An arginine near the N-terminus is the most distinctive residue of this site on an excinuclease from Paenibacillaceae. The starting antibody Fv surrounds it with acidic and aromatic side chains, and also covers a stretch of hydrophobic residues on the target's strands.

Target sequence: MNTRYRITRNADGNHPDQVMSVDEYKSYFGTQPDFEYTKEYSFRSAETTMTIQGDFFLWHVGEATIPFRYYEGDLYVAVSHEIIFQKMIEIAEHFDAQYIEG

Starting design: VH: EVQLVQSGAEVKKPGESLKISCKGSGYKFALYFIGWVRQMPGKGLEWMGIINLDESDARYSPSFQGQVTISADKSITTAYLQWSSLKASDTAMYYCARIEKFAIYFDLDLWGQGTLVTVSS VL: DIVMTQTPLSSPVTLGQPASISCRSSQSLSSILGKNALSWLQQRPGQPPRLLIYEASNRASGVPDRFSGSGAGTDFTLKISRVEAEDVGVYYCMQSDGGPTTFGGGTKVEIK

Structure prediction before any mutation:
Amino acid sequence: MNTRYRITRNADGNHPDQVMSVDEYKSYFGTQPDFEYTKEYSFRSAETTMTIQGDFFLWHVGEATIPFRYYEGDLYVAVSHEIIFQKMIEIAEHFDAQYIEG
Amino acid sequence: EVQLVQSGAEVKKPGESLKISCKGSGYKFALYFIGWVRQMPGKGLEWMGIINLDESDARYSPSFQGQVTISADKSITTAYLQWSSLKASDTAMYYCARIEKFAIYFDLDLWGQGTLVTVSS
Amino acid sequence: DIVMTQTPLSSPVTLGQPASISCRSSQSLSSILGKNALSWLQQRPGQPPRLLIYEASNRASGVPDRFSGSGAGTDFTLKISRVEAEDVGVYYCMQSDGGPTTFGGGTKVEIK
């Protein structure tokens, strides 16, 4: 299975009025002590000086950092472990949003 | 359709320049890097480098630093691989592949069809 | 650079029988949530590479369950439980944990 999911209220692209704002996510994640908002993320590949700009909500779990990326109304996450999948569902349920592959 | 489409095969002579392309479609380009992979005839895969299309920020494997130029045109969602002076040893198949900007690790889930470059007298 | 060593170089297999391909890294790959930056690619004759396995053990979309990956640290294995004719090709391991991304030398799977 592809591990890429997006949390969205606009799954079919026909509901621009339901698109979630970055501020809506900032408001929620600001109450979550294990998340950190940042406008830049350094990719963890070993030739890793590739720092990218964007809206990132970094989930700190143990020594791991799992990026959730806001882009154009959707929140993207790569799900490679069951605990990431469960966290994604939790976030989607909080926002009454869908999670879909892709 | 989600795809990477590369420019067609090239037959060149040593010393000529060349620029090949990789155009993405059907997905959110801002969420991905593009990487380039070389496969010499009958040989394995070699990582060449990676580019962030949004910032035209390229990084090269040490073996390819100074040997090629990786560039992009964000407005047409296209990455490029370029030689200023081809050598016979540049004869190979060249692939592009995409890499998620929100994954923990590279996984190269989508590949272009390849561009065969033949350099001979 | 991390050197990836694959064995065997060639694996002729009878249809319906298992195949096992080994990949060893020159240094231990990091583990995040028990997952290593180790992928397996399949290249069928005349085709571009295709992602089969990522993070050592996760199957990519559309990959049959007869393919499985395992391992950690320096030792990784790709298994095909029952080889089919469409599995003919060259398999590469790939690491993206340290230094530039590097590939193993490839293992040719063919029907005997």
């Amino acid at each position: 299975m592809n591990t890429r999911y997006r949390i969205t209220r606009n799954a079919d692209g026909n509901h621009p009025d339901q698109v979630m704002s970055v501020d809506e996510y900032k408001s929620y994640f600001g109450t979550q002590p294990d998340f950190e908002y940042t406008k830049e993320y350094s990719f963890r590949s070993a030739e890793t000086t590739m720092t990218i700009q964007g809206d990132f909500f970094l989930w700190h779990v143990g020594e791991a950092t799992i990026p959730f990326r806001y882009y154009e109304g959707d929140l993207y996450v790569a799900v490679s472990h069951e605990i990431i999948f469960q966290k994604m569902i939790e976030i989607a349920e909080h926002f009454d949003a869908q999670y879909i592959e892709g | 359709e989600v795809q990477l489409v590369q420019s067609g095969a090239e037959v060149k002579k040593p010393g000529e320049s060349l620029k090949i392309s990789c155009k993405g479609s059907g997905y959110k380009f801002a969420l991905y890097f593009i990487g380039w992979v070389r496969q010499m005839p009958g040989k394995g895969l070699e990582w060449m480098g990676i580019i962030n299309l949004d910032e035209s920020d390229a990084r090269y494997s040490p073996s390819f630093q100074g040997q090629v130029t990786i560039s992009a045109d964000k407005s047409i969602t296209t990455a490029y691989l370029q030689w200023s002076s081809l050598k016979a040893s540049d004869t190979a198949m060249y692939y592009c592949a995409r890499i998620e900007k929100f994954a923990i690790y590279f996984d190269l889930d989508l590949w272009g069809q390849g561009t065969l470059v033949t350099v001979s007298s | 650079d991390i050197v990836m060593t694959q064995t065997p170089l060639s694996s002729p297999v009878t249809l319906g029988q298992p195949a096992s391909i080994s990949c060893r890294s020159s240094q231990s790959l990091s583990s995040i949530l028990g997952k290593n930056a180790l992928s397996w690619l399949q290249q069928r004759p005349g085709q571009p590479p295709r992602l089969l396995i990522y993070e050592a053990s996760n199957r990519a979309s559309g990959v049959p369950d007869r393919f499985s990956g395992s391992g950690a640290g320096t030792d990784f294995t790709l298994k095909i439980s029952r080889v089919e004719a469409e599995d003919v090709g060259v398999y590469y391991c790939m690491q993206s944990d340290g230094g530039p991304t590097t590939f193993g030398g490839g293992t040719k799977v063919e029907i005997k």

All structures and binding outcomes here come from computation, and none has been measured. Binder residues are marked HC (heavy chain) or LC (light chain), and unmarked residues belong to the target. Numbering is sequential along each chain. Each trial edits the template, the best design so far, and is compared with it.

At the start, the arginine, R4, forms salt bridges with HC E100 and HC D109. HC F33 covers F43, M50 and I52, while HC L31 lies against R69, Y71 and Y76. The light chain holds the N-terminus and the region around S80.

## Trial 1: HC position 55

Under HC E55->Q, predicted binding to the target is worse. The glutamate in CDR-H2 only grazes T51 and Q53, whereas the neutral glutamine settles against Q53. HC K28 gains a hydrogen bond to Y76, but LC Y54 loses its bond to M1, and LC E55 and LC N58 lose theirs to S80. These distant losses may outweigh the gains. The template stays.

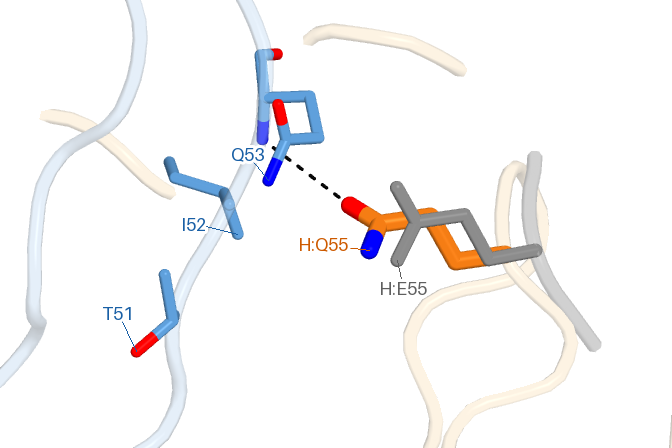
HC E55->Q beside T51, I52 and Q53, with the old side chain gray, the new one orange and target residues blue. Each close-up shows one of several predicted models, with close polar atoms joined by dashes; some don't hold up in repeat predictions, and the text doesn't count them.

## Trial 2: HC position 101

Our calculations indicate that HC K101->F strongly disfavors complex formation. This CDR-H3 lysine touches I52 and holds its positive charge near that of R69. Phenylalanine removes the repulsion and contacts I52, F56 and R69, but HC L31 loses R69 and HC K28 loses its salt bridge to E72. The bulky ring probably makes its contacts at the expense of CDR-H1. The edit is dropped.

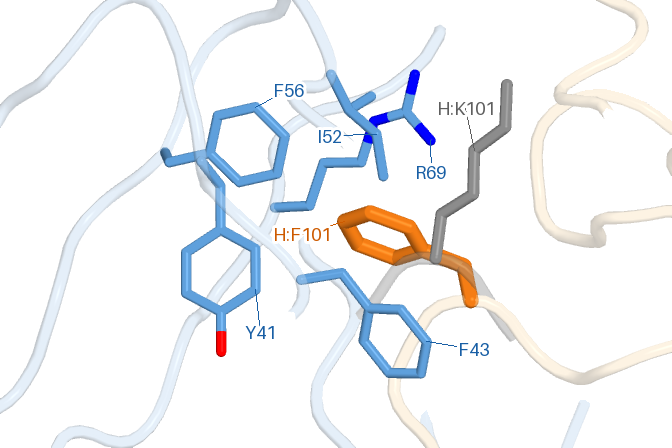
HC K101->F among target residues Y41, F43, I52, F56 and R69.

## Trial 3: HC position 101 again

The HC K101->P variant looks like a better binder than the template in the predictions. Proline also removes the charge near R69, and it rests on F43 where lysine touched I52. HC I50 joins it on F43. Around R4, HC L31 gains packing and a backbone hydrogen bond, and the like charge of HC R98 is no longer close, although HC E100 and HC F102 lose packing there.

Charge removal cannot be the whole explanation, since phenylalanine achieves that too. A compact ring that restricts the backbone probably seats this loop better. The variant becomes the template.

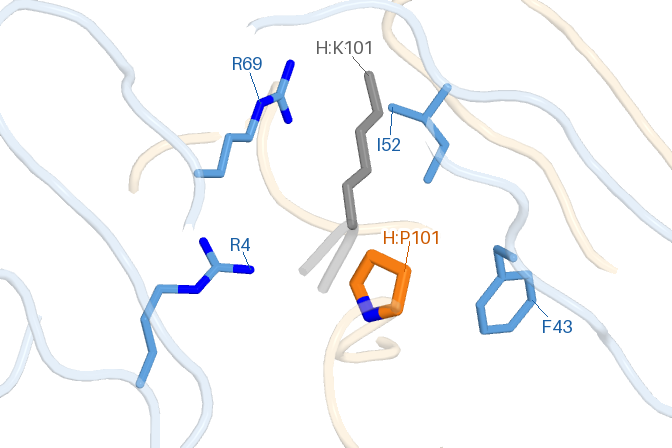
HC K101->P with target residues R4, F43, I52 and R69.

## Trial 4: LC position 33

Under LC L33->Y, modelled binding is far worse. The CDR-L1 leucine fits against A64, H81 and I83, and its backbone hydrogen bonds to H81. Tyrosine keeps these neighbors but loses the bond. HC Y105 gains a hold on N2 as LC Y54 loses one, HC I104 leaves I66, and HC A30 leaves Y71. The patch seems unable to take a large ring without shifting the binder. Leucine stays.

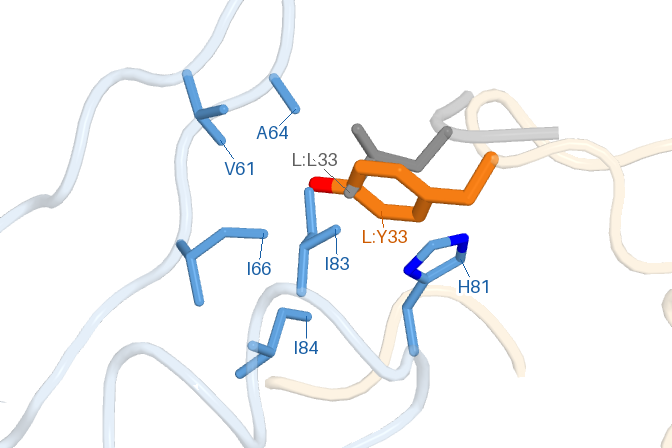
LC L33->Y near target residues A64, I66, H81 and I83.

## Trial 5: HC position 53

The calculations indicate that HC L53->P favors complex formation. Neither residue makes lasting contact with the target. Nearby, HC E55 comes to rest on Q53, while HC A30 and HC L31 give up packing against Y71 and R4, respectively. Proline may hold CDR-H2 in a useful shape, though the contacts alone do not explain the gain. The edit is carried forward.

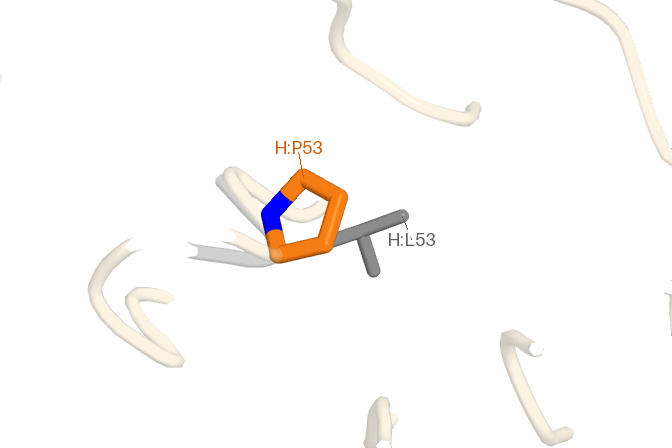
HC L53->P, with no target residue close enough to be drawn.

## Trial 6: LC position 31

The LC S31->E variant is predicted to bind neither better nor worse than the template. Serine in CDR-L1 has no steady partner on the target, and glutamate merely brushes E63. Such a glancing approach between like charges apparently costs little. The template keeps serine.

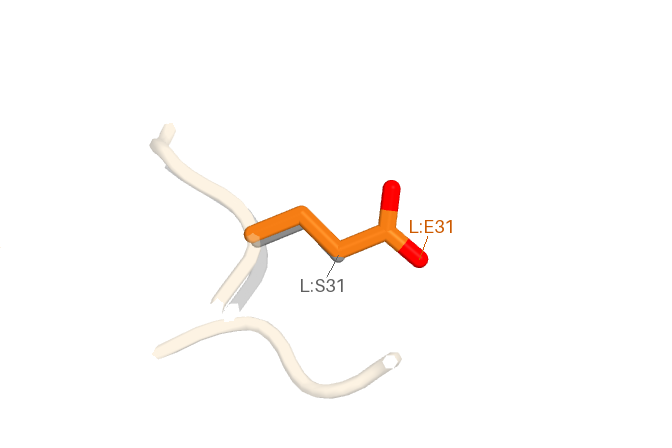
LC S31->E, with no target residue within drawing range.

## Trial 7: HC position 105

Under HC Y105->F, computed binding is worse. The CDR-H3 tyrosine has no persistent target contact, while phenylalanine makes a backbone hydrogen bond to N2. However, the bonds from LC L33 to H81 and from LC E55 to S80 disappear. The tyrosine hydroxyl may indirectly help position the light chain, and tyrosine is retained.

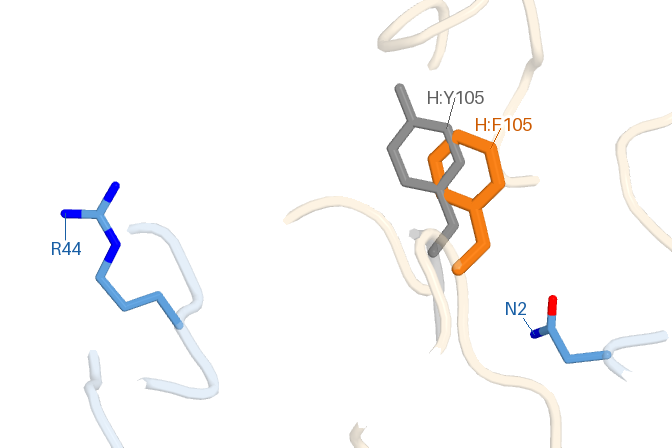
HC Y105->F with target residues N2 and R44.

## Trial 8: HC position 55 again

Our calculations indicate that HC E55->D is about neutral toward complex formation. In this template, glutamate lies against Q53 and hydrogen bonds to its backbone. The shorter aspartate loses that hold and only skims T51. The bond may be worth little once the cost of taking water from a carboxylate is paid. The template is unchanged.

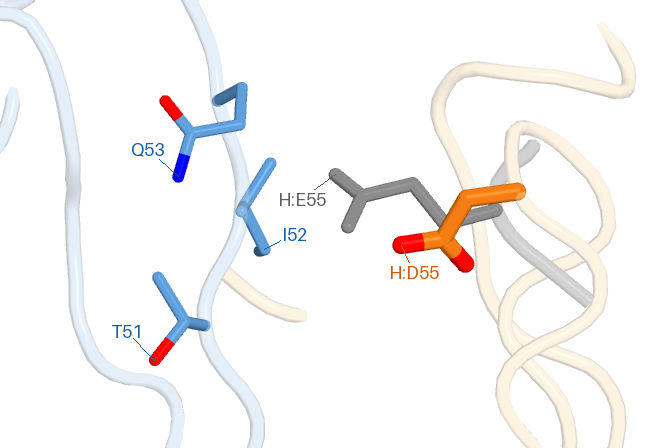
HC E55->D beside target residues T51, I52 and Q53.

## Trial 9: HC positions 54, 55 and 102

The variant with HC D54->E, HC E55->Q and HC F102->L looks like a better binder than the template in the calculations. HC D54 has no steady target contact, but the longer glutamate reaches R69 and forms a salt bridge. HC Q55 hydrogen bonds to the backbone of T51 as well as Q53, and adds contact with I52. An amide can both donate and accept hydrogen bonds, which suits the exposed backbone of a strand.

HC F102, which by now lies against Y41, I52, F56, P67 and R69, gives way to a leucine nestled against P67, R69 and Y76. Elsewhere, HC W47 gains a hydrogen bond to E47, and HC R59 loses its bond to T49.

No single edit can take the credit. HC E55->Q alone was unfavorable in trial 1, so its value may depend on the surrounding loop. All three edits enter the template.

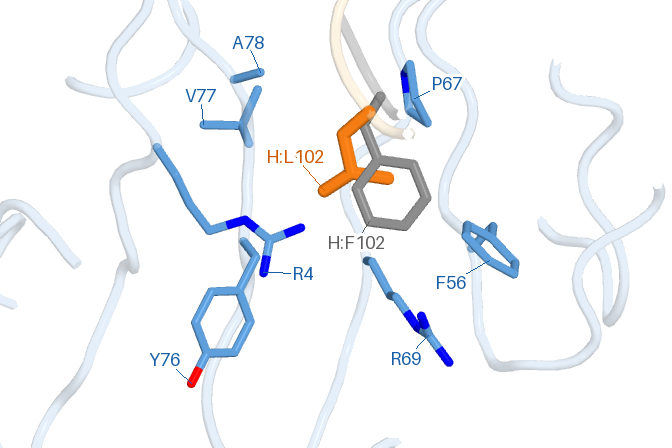
HC F102->L among target residues including F56, P67, R69 and Y76.

## Trial 10: HC positions 30 and 107, LC position 101

Under HC A30->I, HC D107->V and LC T101->P, predicted binding is essentially unaffected. HC I30 and LC P101 firm up faint contacts with Y71 and A46, respectively, and HC V107 just reaches N2. In exchange, HC L31 loses R69, HC I50 loses F43 and HC Q55 loses I52. The new hydrophobic packing seems only to offset the losses, and none of the edits is kept.

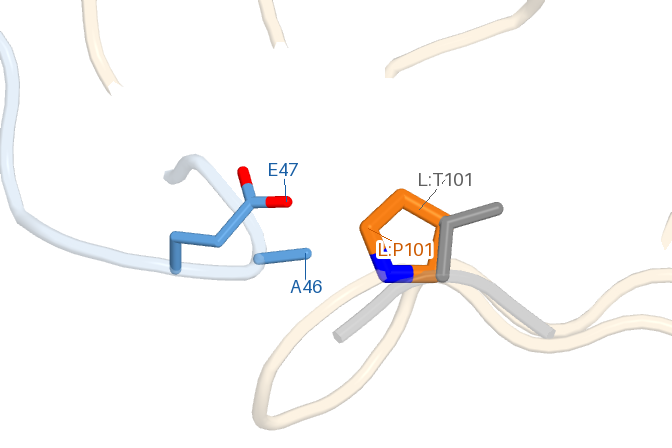
LC T101->P beside target residues A46 and E47.

## Trial 11: LC position 96

The calculations show LC S96->G to be roughly neutral toward complex formation. Neither serine nor glycine engages the target from this CDR-L3 position. HC L31 slips off R69 and HC I50 off F43, with no evident cost. The edit is not carried forward.

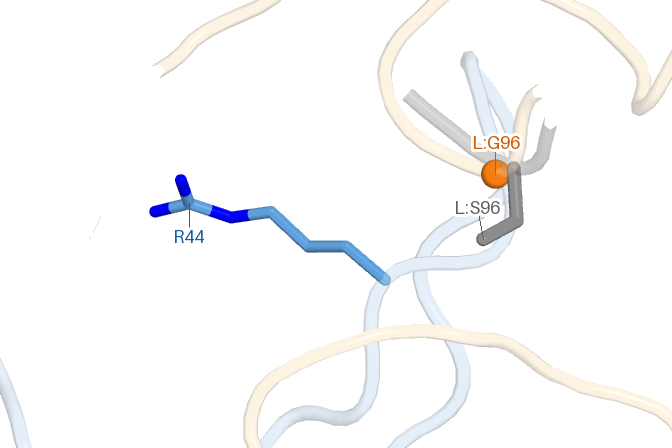
LC S96->G near target residue R44.

## Trial 12: HC positions 102 and 106, LC position 58

With HC L102->K, HC F106->M and LC N58->G, the modelled variant looks like a far worse binder than the template. Lysine abandons leucine's place against P67, R69 and Y76, instead touching A78 and hydrogen bonding to N2. A positive charge is plausibly unwelcome beside R69. Methionine contacts S45 where phenylalanine met the ring of F43, and glycine loses asparagine's hydrogen bond to the S80 backbone.

HC I50 and HC I99 also leave F43, and HC L31 loses its backbone bond to R4, despite new binder contacts with Y71, T49 and R4. Uncovering F43 is probably costly, but the edits' effects cannot be separated. The template stands.

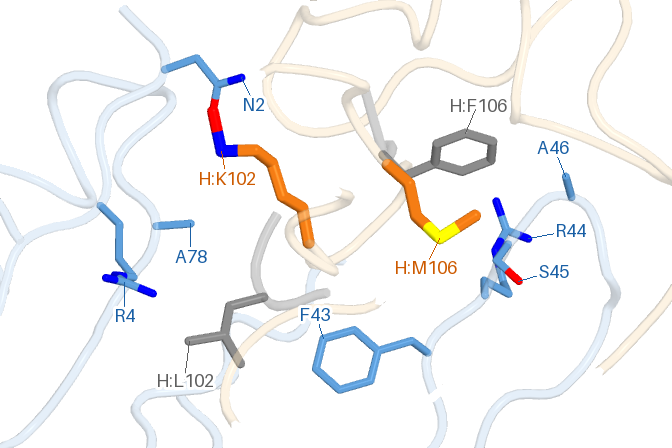
HC L102->K and HC F106->M with target residues including N2, R4, F43, S45 and A78.

## Trial 13: LC position 98

Under LC G98->S, binding is expected to stay about the same. Neither residue makes steady contact from CDR-L3, so the added hydroxyl appears to have no partner on the target. Glycine remains.

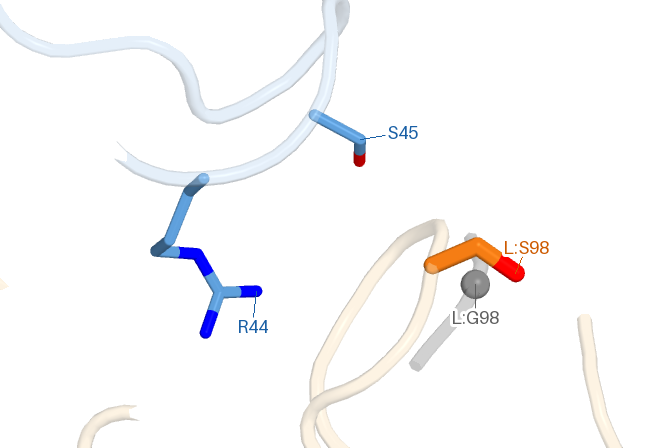
LC G98->S near target residues R44 and S45.

## Trial 14: HC positions 33 and 55, LC position 100

Our calculations indicate that HC F33->M, HC Q55->H and LC P100->V together disfavor complex formation. Methionine keeps F43 and M50 but misses I52. Histidine still touches Q53, but loses I52 and glutamine's bonds to the strand backbone. LC V100 trades a faint contact with A46 for faint ones with S45 and T48.

HC L102 gains F56 and V77, while HC W47 loses its bond to E47, HC I50 leaves F43 and HC D57 leaves M50. A looser grip on the strand from M50 to Q53 is a likely cause, though no edit is isolated. All three are dropped.

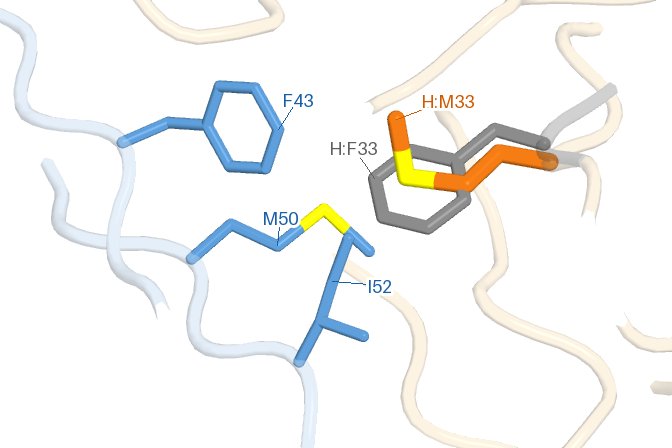
HC F33->M with target residues F43, M50 and I52.

## Trial 15: LC position 96 again

In the predictions, the LC S96->T variant looks about as good a binder as the template. Threonine, like serine and glycine, forms no lasting target contact, which suggests that this position tolerates various small residues. Serine stays.

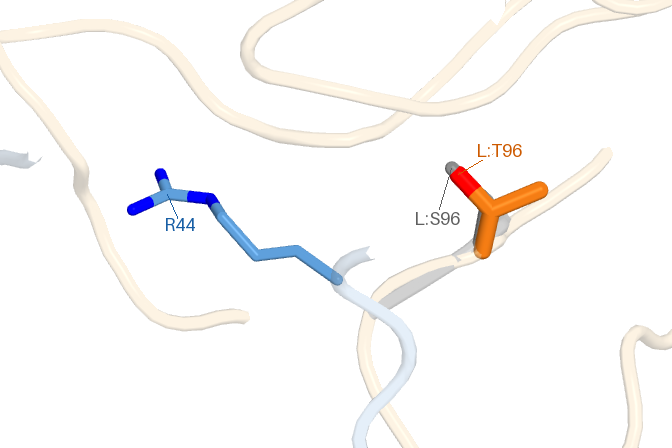
LC S96->T near target residue R44.

## Trial 16: HC positions 31 and 102, LC position 54

Under HC L31->Q, HC L102->V and LC Y54->L, predicted binding is worse. Glutamine hydrogen bonds to R4 and keeps Y71, but gives up leucine's packing against R4, R69 and Y76. Valine keeps P67 and R69 and exchanges Y76 for F56. In the framework, LC L54 touches N2 in place of tyrosine's packing and hydrogen bond with M1.

LC P100 gains contact with E47, but HC W47 loses its bond there, HC Q55 leaves I52 and HC K28 leaves Y76. The shared retreat from Y76 may explain the result, without singling out an edit. The template is retained.

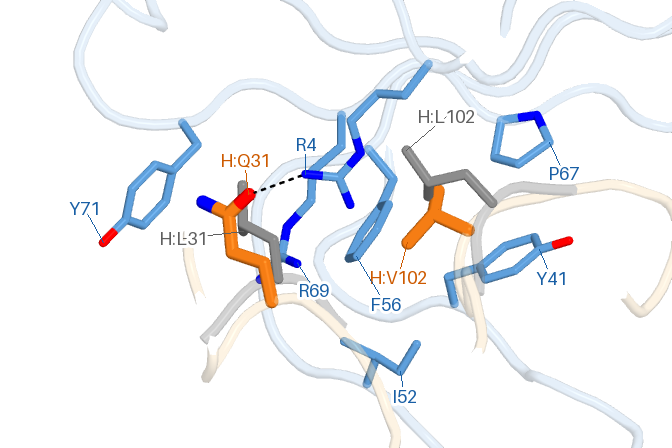
HC L102->V and HC L31->Q with target residues including R4, F56, P67, R69 and Y71.

## Trial 17: HC position 59

The calculations indicate that HC R59->K is about neutral toward complex formation. Lysine preserves the charge and the contacts with T48 and M50, but not that with E47. HC W47 also loses its bond to E47, and HC I50 and HC I99 leave F43, so these supporting contacts appear dispensable. Arginine stays.

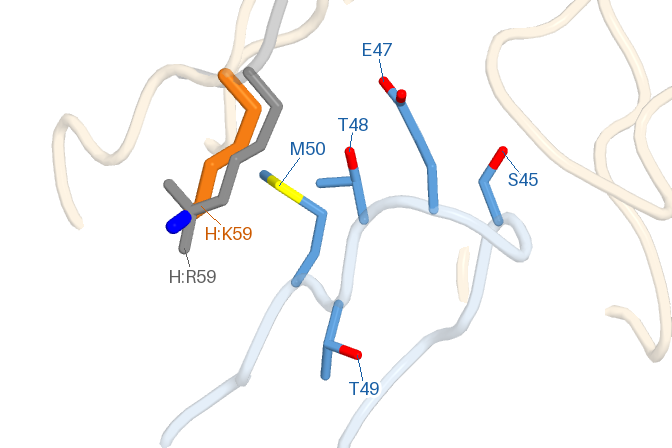
HC R59->K beside target residues S45, E47, T48, T49 and M50.

## The best design

The best design carries HC L53->P, HC D54->E, HC E55->Q, HC K101->P and HC F102->L, and is predicted to bind far better than the start, with a confidently modelled interface.

Final design: VH: EVQLVQSGAEVKKPGESLKISCKGSGYKFALYFIGWVRQMPGKGLEWMGIINPEQSDARYSPSFQGQVTISADKSITTAYLQWSSLKASDTAMYYCARIEPLAIYFDLDLWGQGTLVTVSS VL: DIVMTQTPLSSPVTLGQPASISCRSSQSLSSILGKNALSWLQQRPGQPPRLLIYEASNRASGVPDRFSGSGAGTDFTLKISRVEAEDVGVYYCMQSDGGPTTFGGGTKVEIK

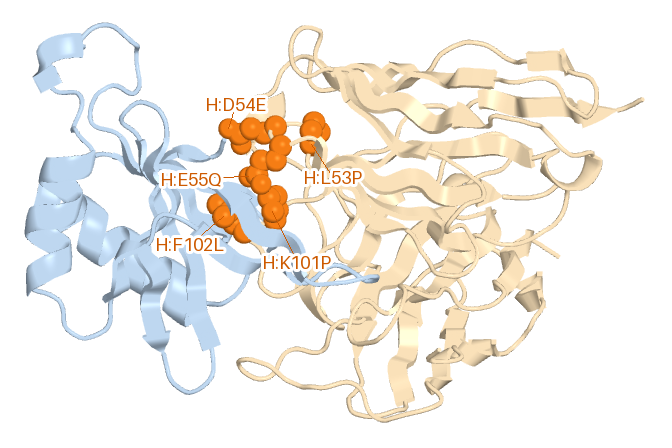
The whole final complex, with the target pale blue, the binder pale orange and side chains that differ from the start as orange spheres.

## What this target wants

The predictions favor hydrophobic cover on the target's strands. Aromatic HC F33 and HC F106, with compact HC P101, cover the patch formed by F43, M50 and I52. Leucines at HC 31 and HC 102 lie against R69 and Y76. The evidence for HC 31, 33, 102 and 106 comes from combined edits, so those preferences are tentative.

Around this core, the favored design pairs the target's arginines with acids, HC E100 with R4 and HC E54 with R69. It offers the backbone of T51 and Q53 an amide at HC 55, in a loop that also carries HC P53. The light chain supplies a leucine at LC 33 and hydrogen bonding side chains for M1 and S80, from LC Y54, LC E55 and LC N58.

The predictions argue against large rings at HC 101 and LC 33, against removing the hydroxyl of HC Y105, and probably against lysine near R69. Small changes at LC 31, 96 and 98 make little difference. New local contacts appear to help only when the rest of the interface stays largely seated.